Biochemist: Our target is CutA, a divalent-cation tolerance protein from Burkholderiales: MDDDNLILVLTNLPDRDIAKKLAGQVIAEKLAACVNISADILSIYNWDGEQQADTEVQLMIKTRQACYARLEALILAQHPYDLPEIIAIPLVAGLPAYFDWVRKETETP

The starting binder is an antibody Fv: VH: QVQLVQSGAEVKKPGASVKVSCKASGYTFSFPNIHWVRQAPGQGLEWIGYIGLTDTNVYYNQKFKNRVTMTRDTSTSTAYMELSRLRSEDTAVYYCARRGYIRSTRAFILNIWGQGTTLTVSS VL: DIQMTQSPSSLSASVGDRVTITCKASQSVSSNGYNYLNWYQQKPGKAPKLLIYAASTLQSGVPSRFSGSGSGTDFTLTISPVQAEDFATYYCQQTYDYPWTFGAGTKLELK

The predicted pose of the binder on its target:
């Protein structure tokens, strides 16, 4: 299936506790093989006509394209923002055994 | 400033369906996260569920799961809640409310409410 | 589901009194020092109005005679001194887990 292509999904959260909870649920539901949680980052953007500067943490989620829709739905259910950042980046190359592991860990029964 | 205006009162017979609308105005970028809460006469508040950014961003209280559907129309900034197979126990005022989030306290709040829609289910 | 038990179901008070309303959750609605507990006021024929969020933080525009406290499973709303406009029904609400749940309400009536 062409939806077995691998992707990196990024989303930013306002704090580490929400990030840990979401990451745990993503793994438990087999929607990703691995989720990295970054150190604190500074996010700068305009919102309601005002520039914002907020500390956030980023989730880096390794999964299959086939999981994206269910992953997006889970993130939206848990994400505190009205418009959360959720983007996918295709993984064009990587260690084959690692990619095989990602596919295996995201297979459903 | 966000305001929520709901559709008017409804009278239905048991077994029918009702669709309540909630029009949002004053938000700046996208469809707001809308929660639905009902209140039977003389009773407390009961949370039904929510709809958010997309049609699949929904959560239904299990009590209503097989009877409730929440949808949205982004072109009119309107949320809808449809309740099917109505019973007399569904007689209530139905509220929509916008969810807010306060970063400093990590609080989820329902701080903007519609005026309510009265549903009467009777033979 | 997290059950929210409010007490008392009703109480009578005079203007000037101090009243306390309690709300008990069937499991903790707090995590890492944050409280997922709100209080609402509702007058007849009106939508609920947010009073307090995060157990103890007053919503903008809410008079300081309202205060909230508690953590974990036990929370209180205090009104001191009660004023004529405070006769209403009060609800606690947890937002810790879905489904979100409200207490059954406490009706504050003029004695």
């Amino acid at each position: 299936m062409d939806d077995d292509n691998l992707i990196l999904v990024l989303t930013n959260l306002p704090d580490r506790d929400i990030a840990k909870k979401l990451a745990g649920q993503v793994i438990a539901e087999k929607l990703a093989a691995c989720v990295n949680i970054s150190a604190d980052i500074l996010s700068i953007y305009n919102w309601d006509g005002e520039q914002q500067a907020d500390t956030e943490v980023q989730l880096m989620i390794k999964t299959r394209q086939a999981c994206y829709a269910r992953l997006e739905a889970l993130i939206l259910a848990q994400h505190p923002y009205d418009l959360p950042e959720i983007i996918a980046i295709p993984l064009v190359a990587g260690l084959p055994a690692y990619f095989d592991w990602v596919r295996k860990e995201t297979e459903t029964p | 400033q966000v305001q929520l205006v709901q559709s008017g009162a409804e009278v239905k017979k048991p077994g029918a369906s009702v669709k309540v609308s909630c029009k949002a105005s004053g938000y700046t970028f996208s469809f707001p996260n809308i929660h639905w809460v009902r209140q039977a006469p003389g009773q407390g508040l009961e949370w039904i569920g929510y709809i958010g950014l997309t049609d699949t961003n929904v959560y239904y209280n299990q009590k209503f799961k097989n009877r409730v559907t929440m949808t949205r129309d982004t072109s009119t900034s309107t949320a809808y809640m449809e309740l099917s197979r109505l019973r007399s126990e569904d007689t209530a005022v139905y509220y929509c409310a916008r969810r807010g989030y306060i970063r400093s306290t990590r609080a989820f709040i329902l701080n903007i409410w519609g005026q309510g829609t009265t549903l009467t289910v009777s033979s | 589901d997290i059950q929210m038990t409010q007490s008392p179901s009703s109480l009578s008070a005079s203007v000037g009194d101090r009243v306390t309303i309690t709300c008990k959750a069937s499991q903790s609605v707090s995590s890492n020092g944050y409280n997922y507990l709100n209080w609402y006021q509702q007058k007849p024929g009106k939508a609920p109005k947010l009073l307090i969020y995060a157990a103890s933080t007053l919503q903008s525009g809410v008079p300081s005679r309202f205060s909230g406290s508690g953590s974990g499973t036990d929370f209180t709303l205090t009104i001191s001194p009660v004023q004529a406009e405070d006769f209403a029904t009060y609800y606690c609400q947890q937002t810790y887990d879905y489904p979100w749940t409200f207490g059954a309400g406490t009706k504050l009536e003029l004695k």

What is the site like?

Structural biologist: It centers on a loop, P80 through P84, that combines hydrophobic side chains with acidic D82. Around it lie Y45, W47, D54 and E56 on strands, L76 and A77 on a helix, and acidic D15 and D17. Every structure and binding change here is a computational prediction, not an observation. H: and L: mark the binder's heavy and light chains, each numbered sequentially; unprefixed residues are the target's.

Biochemist: Does H:G100T/H:N111S, in CDR-H3, improve the fit?

Structural biologist: Yes, predicted binding improves, and this becomes the working design. H:T100 grazes D82, whereas glycine had no steady contact; position H:111 has none either way. H:L53 gains packing on L83, and H:R99 and H:Y101 engage Y81, although the H:R98–D82 and H:R106–D17 salt bridges go. Threonine may steady the loop, but neither change is isolated.

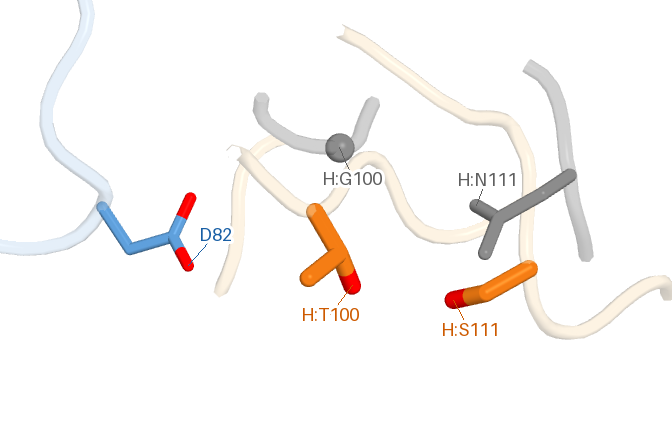
H:G100T/H:N111S near D82, with old side chains gray, new ones orange and target residues blue. Throughout, dashed lines are the polar contacts of just the one model drawn; the description keeps to bonds found in a majority of the models.

Biochemist: Does H:Y50I/H:R103I/L:N32H leave binding intact?

Structural biologist: No, predicted binding is badly impaired. H:Y50 only brushes L76 and A77, but H:R103 in CDR-H3 forms salt bridges with D54 and E56, and L:N32 hydrogen-bonds to D17. The variant cannot be placed reliably, so blaming the lost arginine charge is only an inference.

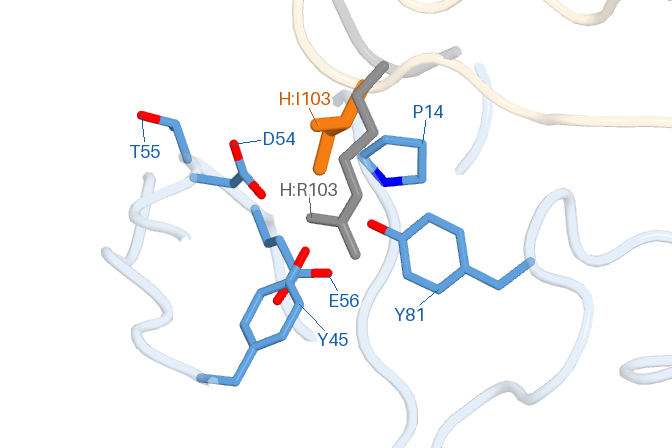
H:R103I with Y45, D54, E56 and Y81.

Biochemist: True or false: H:Y50R/H:S111N/L:N32K binds less tightly than the working design.

Structural biologist: False; it is predicted to bind more tightly, and all three changes carry forward. In CDR-L1, L:K32 replaces a hydrogen bond to D17 with packing and a salt bridge, plausibly the main gain. H:R50 still only brushes the helix, and the restored H:N111 makes no steady contact. Elsewhere, H:F29 gains packing on W47.

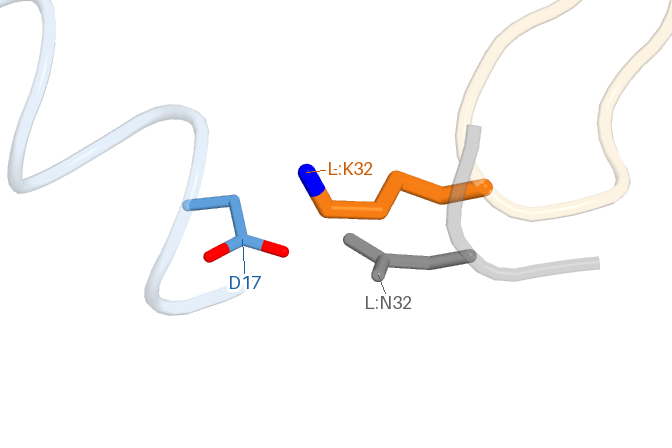
L:N32K beside D17.

Biochemist: What's the verdict on H:R99Y/L:K32H?

Structural biologist: Unfavorable: much weaker predicted binding. H:R99 in CDR-H3 pairs with D82 and hydrogen-bonds to the P80 and Y81 backbone, while L:K32 pairs with D17. Removing both positive charges probably suits this acidic site poorly, though no trustworthy pose shows the new contacts.

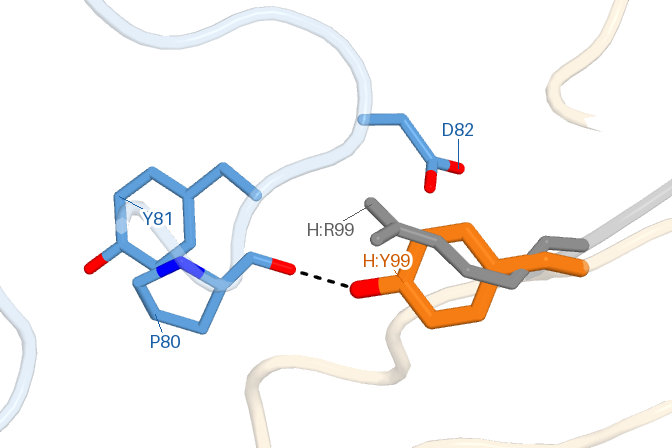
H:R99Y with P80, Y81 and D82.

Biochemist: Would H:F29Y/H:R99Y make a stronger or weaker binder?

Structural biologist: Neither; it is predicted to be comparable, so the working design stays. H:Y99 keeps the backbone bond to P80 but loses the Y81 bond and D82 salt bridge. In CDR-H1, H:Y29 keeps W47 and trades L83 for a hydrogen bond to the D48 backbone. New hydrogen bonds from H:N33 and H:T100 to D82 may help compensate.

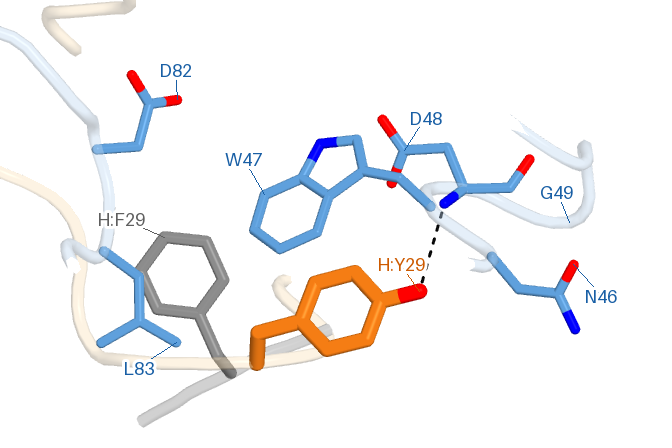
H:F29Y with W47, D48 and L83.

Biochemist: Assume H:T100S is introduced. Is binding predicted to drop?

Structural biologist: Yes, it is. Serine loses threonine's light touch on D82. H:L53 also loses P84 and H:R103 its salt bridge to E56, although H:Y101 gains P14. Threonine's branched side chain may therefore matter more for loop shape than for direct contact.

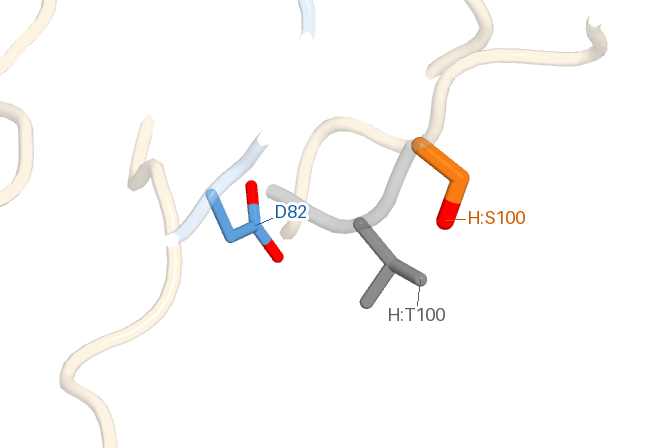
H:T100S near D82.

Biochemist: Does H:Y101H improve complementarity?

Structural biologist: No, modelled binding worsens. This CDR-H3 tyrosine lies against P80 and Y81, its backbone hydrogen-bonding to D82. In a shifted pose, histidine instead meets Y45 and W47 and bonds to Q52. The larger ring seems better at holding the central loop.

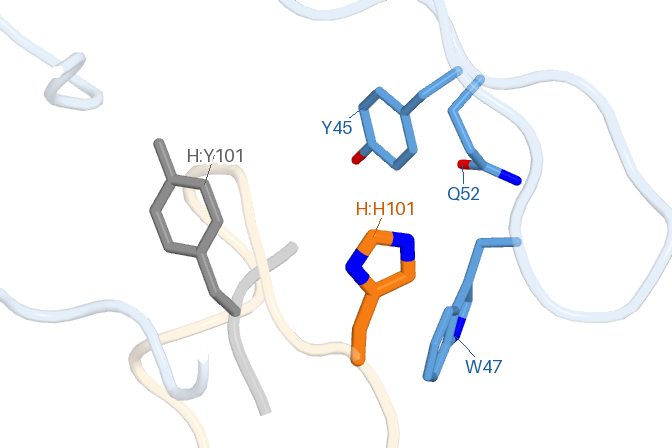
H:Y101H with Y45, W47 and Q52, the old binder laid onto the new pose.

Biochemist: Does H:N57W, in CDR-H2, leave binding intact?

Structural biologist: No, it impairs predicted binding. Asparagine rests on L76; tryptophan covers A77 too, but H:L53 loses L83. Extra bulk against the helix may disturb more useful packing nearby.

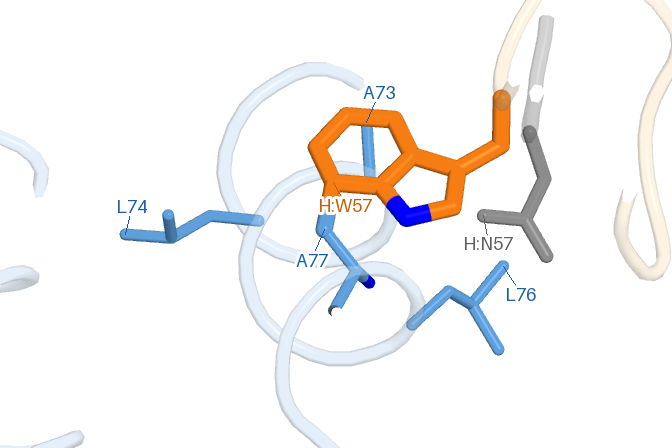
H:N57W with A73, L74, L76 and A77.

Biochemist: True or false: H:N57M/H:R103N binds less tightly.

Structural biologist: True, by prediction. The pose differs, with methionine reaching both L76 and P84. H:N103 merely skims Q52, giving up arginine's contacts with D54, E56 and Y81. A short, neutral side chain probably cannot serve that acidic patch, though either change could contribute.

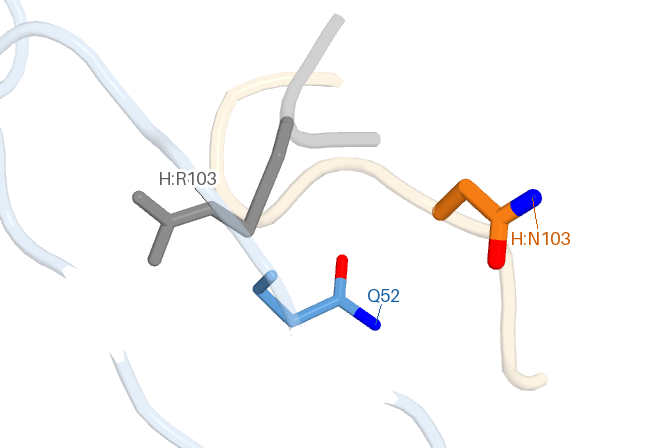
H:R103N near Q52, the old binder laid onto the new pose.

Biochemist: What's the verdict on H:L53F?

Structural biologist: Unfavorable: far weaker computed binding. This CDR-H2 leucine fits against L83 and P84. Phenylalanine keeps P84 but swaps L83 for L76, while H:N57 loses L76 and H:R99 its bond to the Y81 backbone. Both side chains are hydrophobic, so shape is the likely problem.

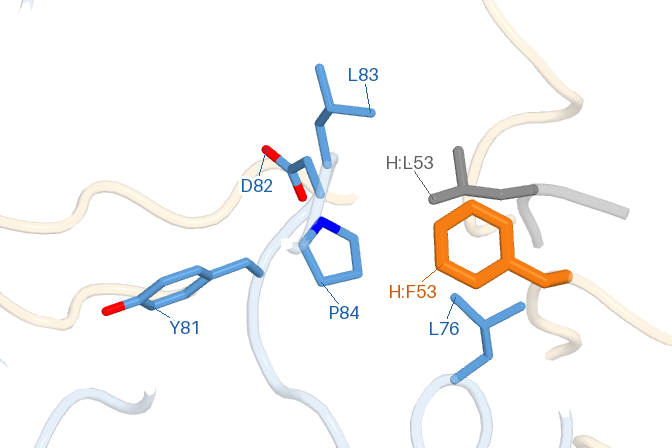
H:L53F with L76, Y81, L83 and P84.

Biochemist: With H:P32Y, would you call the binder stronger or weaker?

Structural biologist: Stronger, by a large predicted margin, and it becomes the working design. Proline at this CDR-H1 position has no steady contact, whereas tyrosine packs against D82. Neighboring H:F31 now settles onto W47 and L83, while H:F29 loses W47 and H:L53 loses P84. Replacing rigid proline may let the loop reseat as well as adding contact surface.

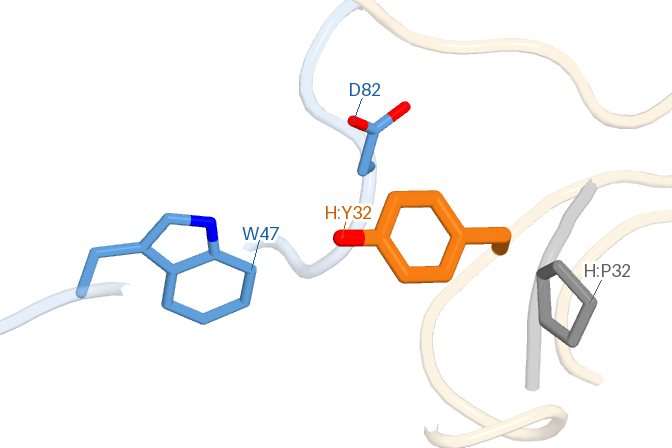
H:P32Y with W47 and D82.

Biochemist: Suppose H:Y32G/H:Y101P is introduced. Is binding predicted to drop?

Structural biologist: Yes, sharply. The rings lying against D82, P80 and Y81 are removed, and proline has no backbone NH to donate a hydrogen bond. Both loops might also change shape, but the variant has no dependable pose to inspect.

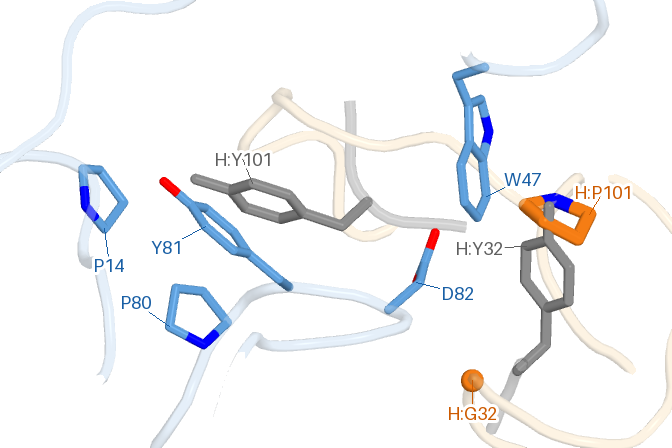
H:Y32G/H:Y101P with P80, Y81 and D82, the variant laid onto the earlier design's pose.

Biochemist: Does H:Y32H/L:K32S improve the fit?

Structural biologist: No, predicted binding worsens greatly. Histidine still packs against D82, but serine scarcely reaches D17, losing lysine's packing and salt bridge. That points toward the light-chain change without clearing histidine.

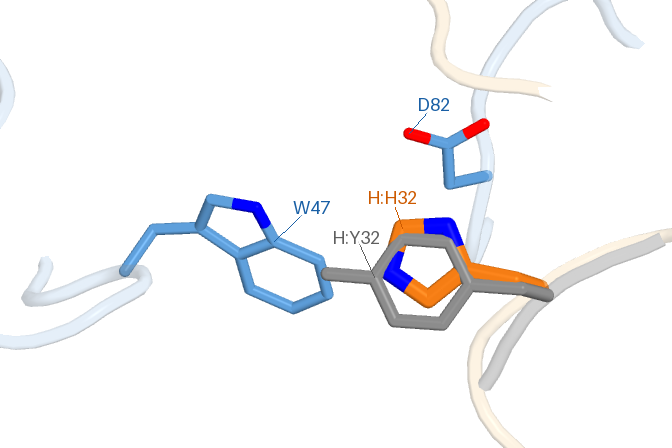
H:Y32H with W47 and D82.

Biochemist: Does H:F31L/H:N57Y leave binding intact?

Structural biologist: No, modelled binding is severely impaired. H:L31 keeps L83 but loses W47, and H:Y57 meets A73 instead of L76. Lost aromatic packing and added bulk at the helix could both contribute.

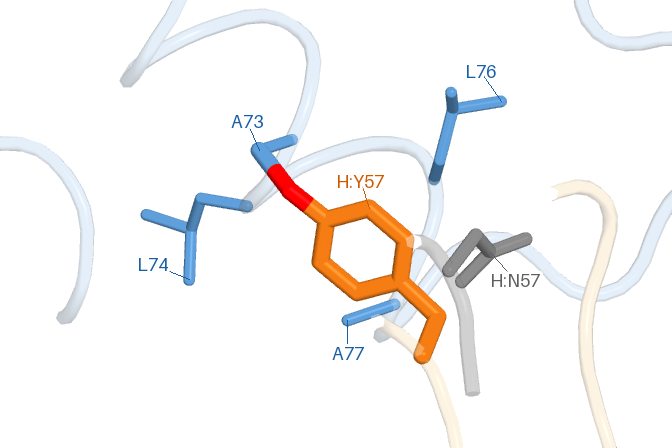
H:N57Y with A73, L74, L76 and A77.

Biochemist: True or false: H:R99N binds less tightly than the working design.

Structural biologist: True; it is expected to bind far less tightly. Asparagine just grazes D82, losing the salt bridge and the bonds to the P80 and Y81 backbone. Since tyrosine reaches P80 and is tolerated alongside H:F29Y, length may matter here as well as charge.

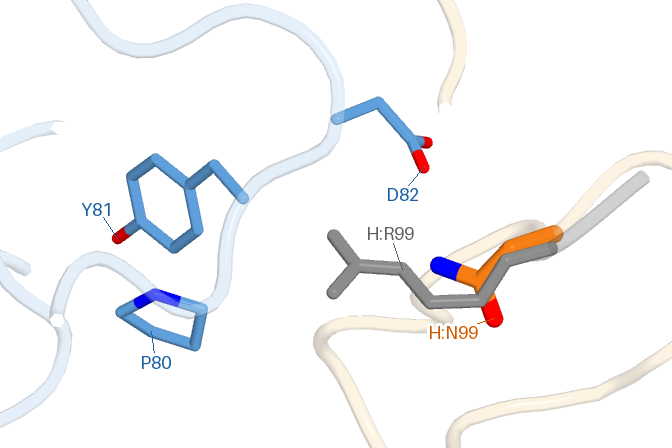
H:R99N with P80, Y81 and D82.

Biochemist: What's the verdict on H:R50Y?

Structural biologist: Indifferent: no real change in predicted binding, so arginine stays. Either residue at this CDR-H2 position only brushes A77. That supports, without proving, the idea that L:N32K drives the gain in the earlier variant containing H:Y50R.

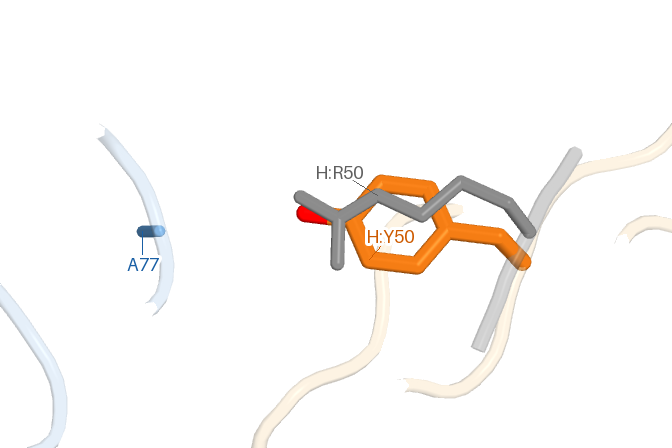
H:R50Y near A77.

Biochemist: Would H:R99N/H:Y101N be stronger or weaker?

Structural biologist: Much weaker, by prediction. Short amides replace the arginine and tyrosine that grip P80, Y81 and D82. They probably lack the reach and surface to do the same, though their contacts are unknown because no reliable pose emerges.

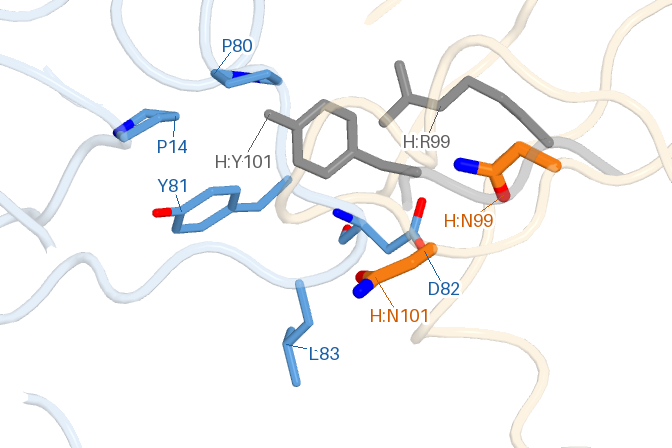
H:R99N/H:Y101N with P80, Y81 and D82, the variant laid onto the earlier design's pose.

Biochemist: Which design ranks best overall?

Structural biologist: The one carrying H:P32Y/H:Y50R/H:G100T/L:N32K. It is predicted to bind far better than the start, with a confidently modelled interface. Its sequence is: VH: QVQLVQSGAEVKKPGASVKVSCKASGYTFSFYNIHWVRQAPGQGLEWIGRIGLTDTNVYYNQKFKNRVTMTRDTSTSTAYMELSRLRSEDTAVYYCARRTYIRSTRAFILNIWGQGTTLTVSS VL: DIQMTQSPSSLSASVGDRVTITCKASQSVSSKGYNYLNWYQQKPGKAPKLLIYAASTLQSGVPSRFSGSGSGTDFTLTISPVQAEDFATYYCQQTYDYPWTFGAGTKLELK

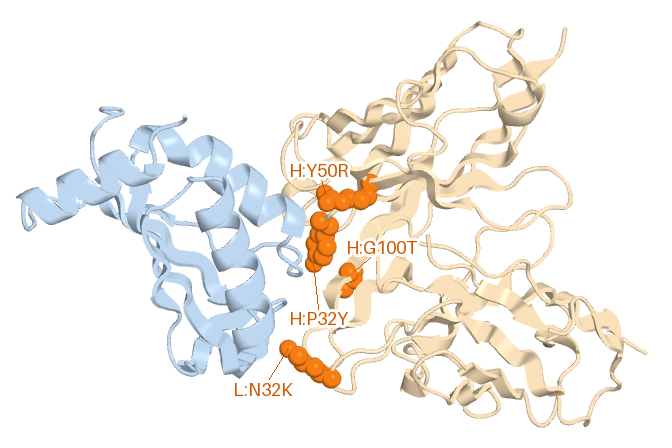
The final complex, with the target pale blue, the binder pale orange and side chains that differ from the start as orange spheres.

Biochemist: So what does this target want from a binder?

Structural biologist: The predictions favor a close grip on the central loop: long, hydrogen-bonding H:R99, aromatic H:Y101 and H:F108 against P80, and H:Y32 against D82, with threonine preferred to serine at H:100. Hydrophobic contact comes from H:F31 spanning W47 and L83, and from leucine at H:53. Around that core, they favor positive charges facing the acids: H:R103 at D54 and E56, H:R106 at D15, and L:K32 at D17. H:R106 and H:F108 are never varied, so their roles rest on contacts alone.

Position H:50 accepts arginine or tyrosine. The predictions disfavor shortening the charged side chains, shrinking the central aromatics, or adding bulk at H:53 or H:57, where leucine and asparagine appear to fit without displacing their neighbors.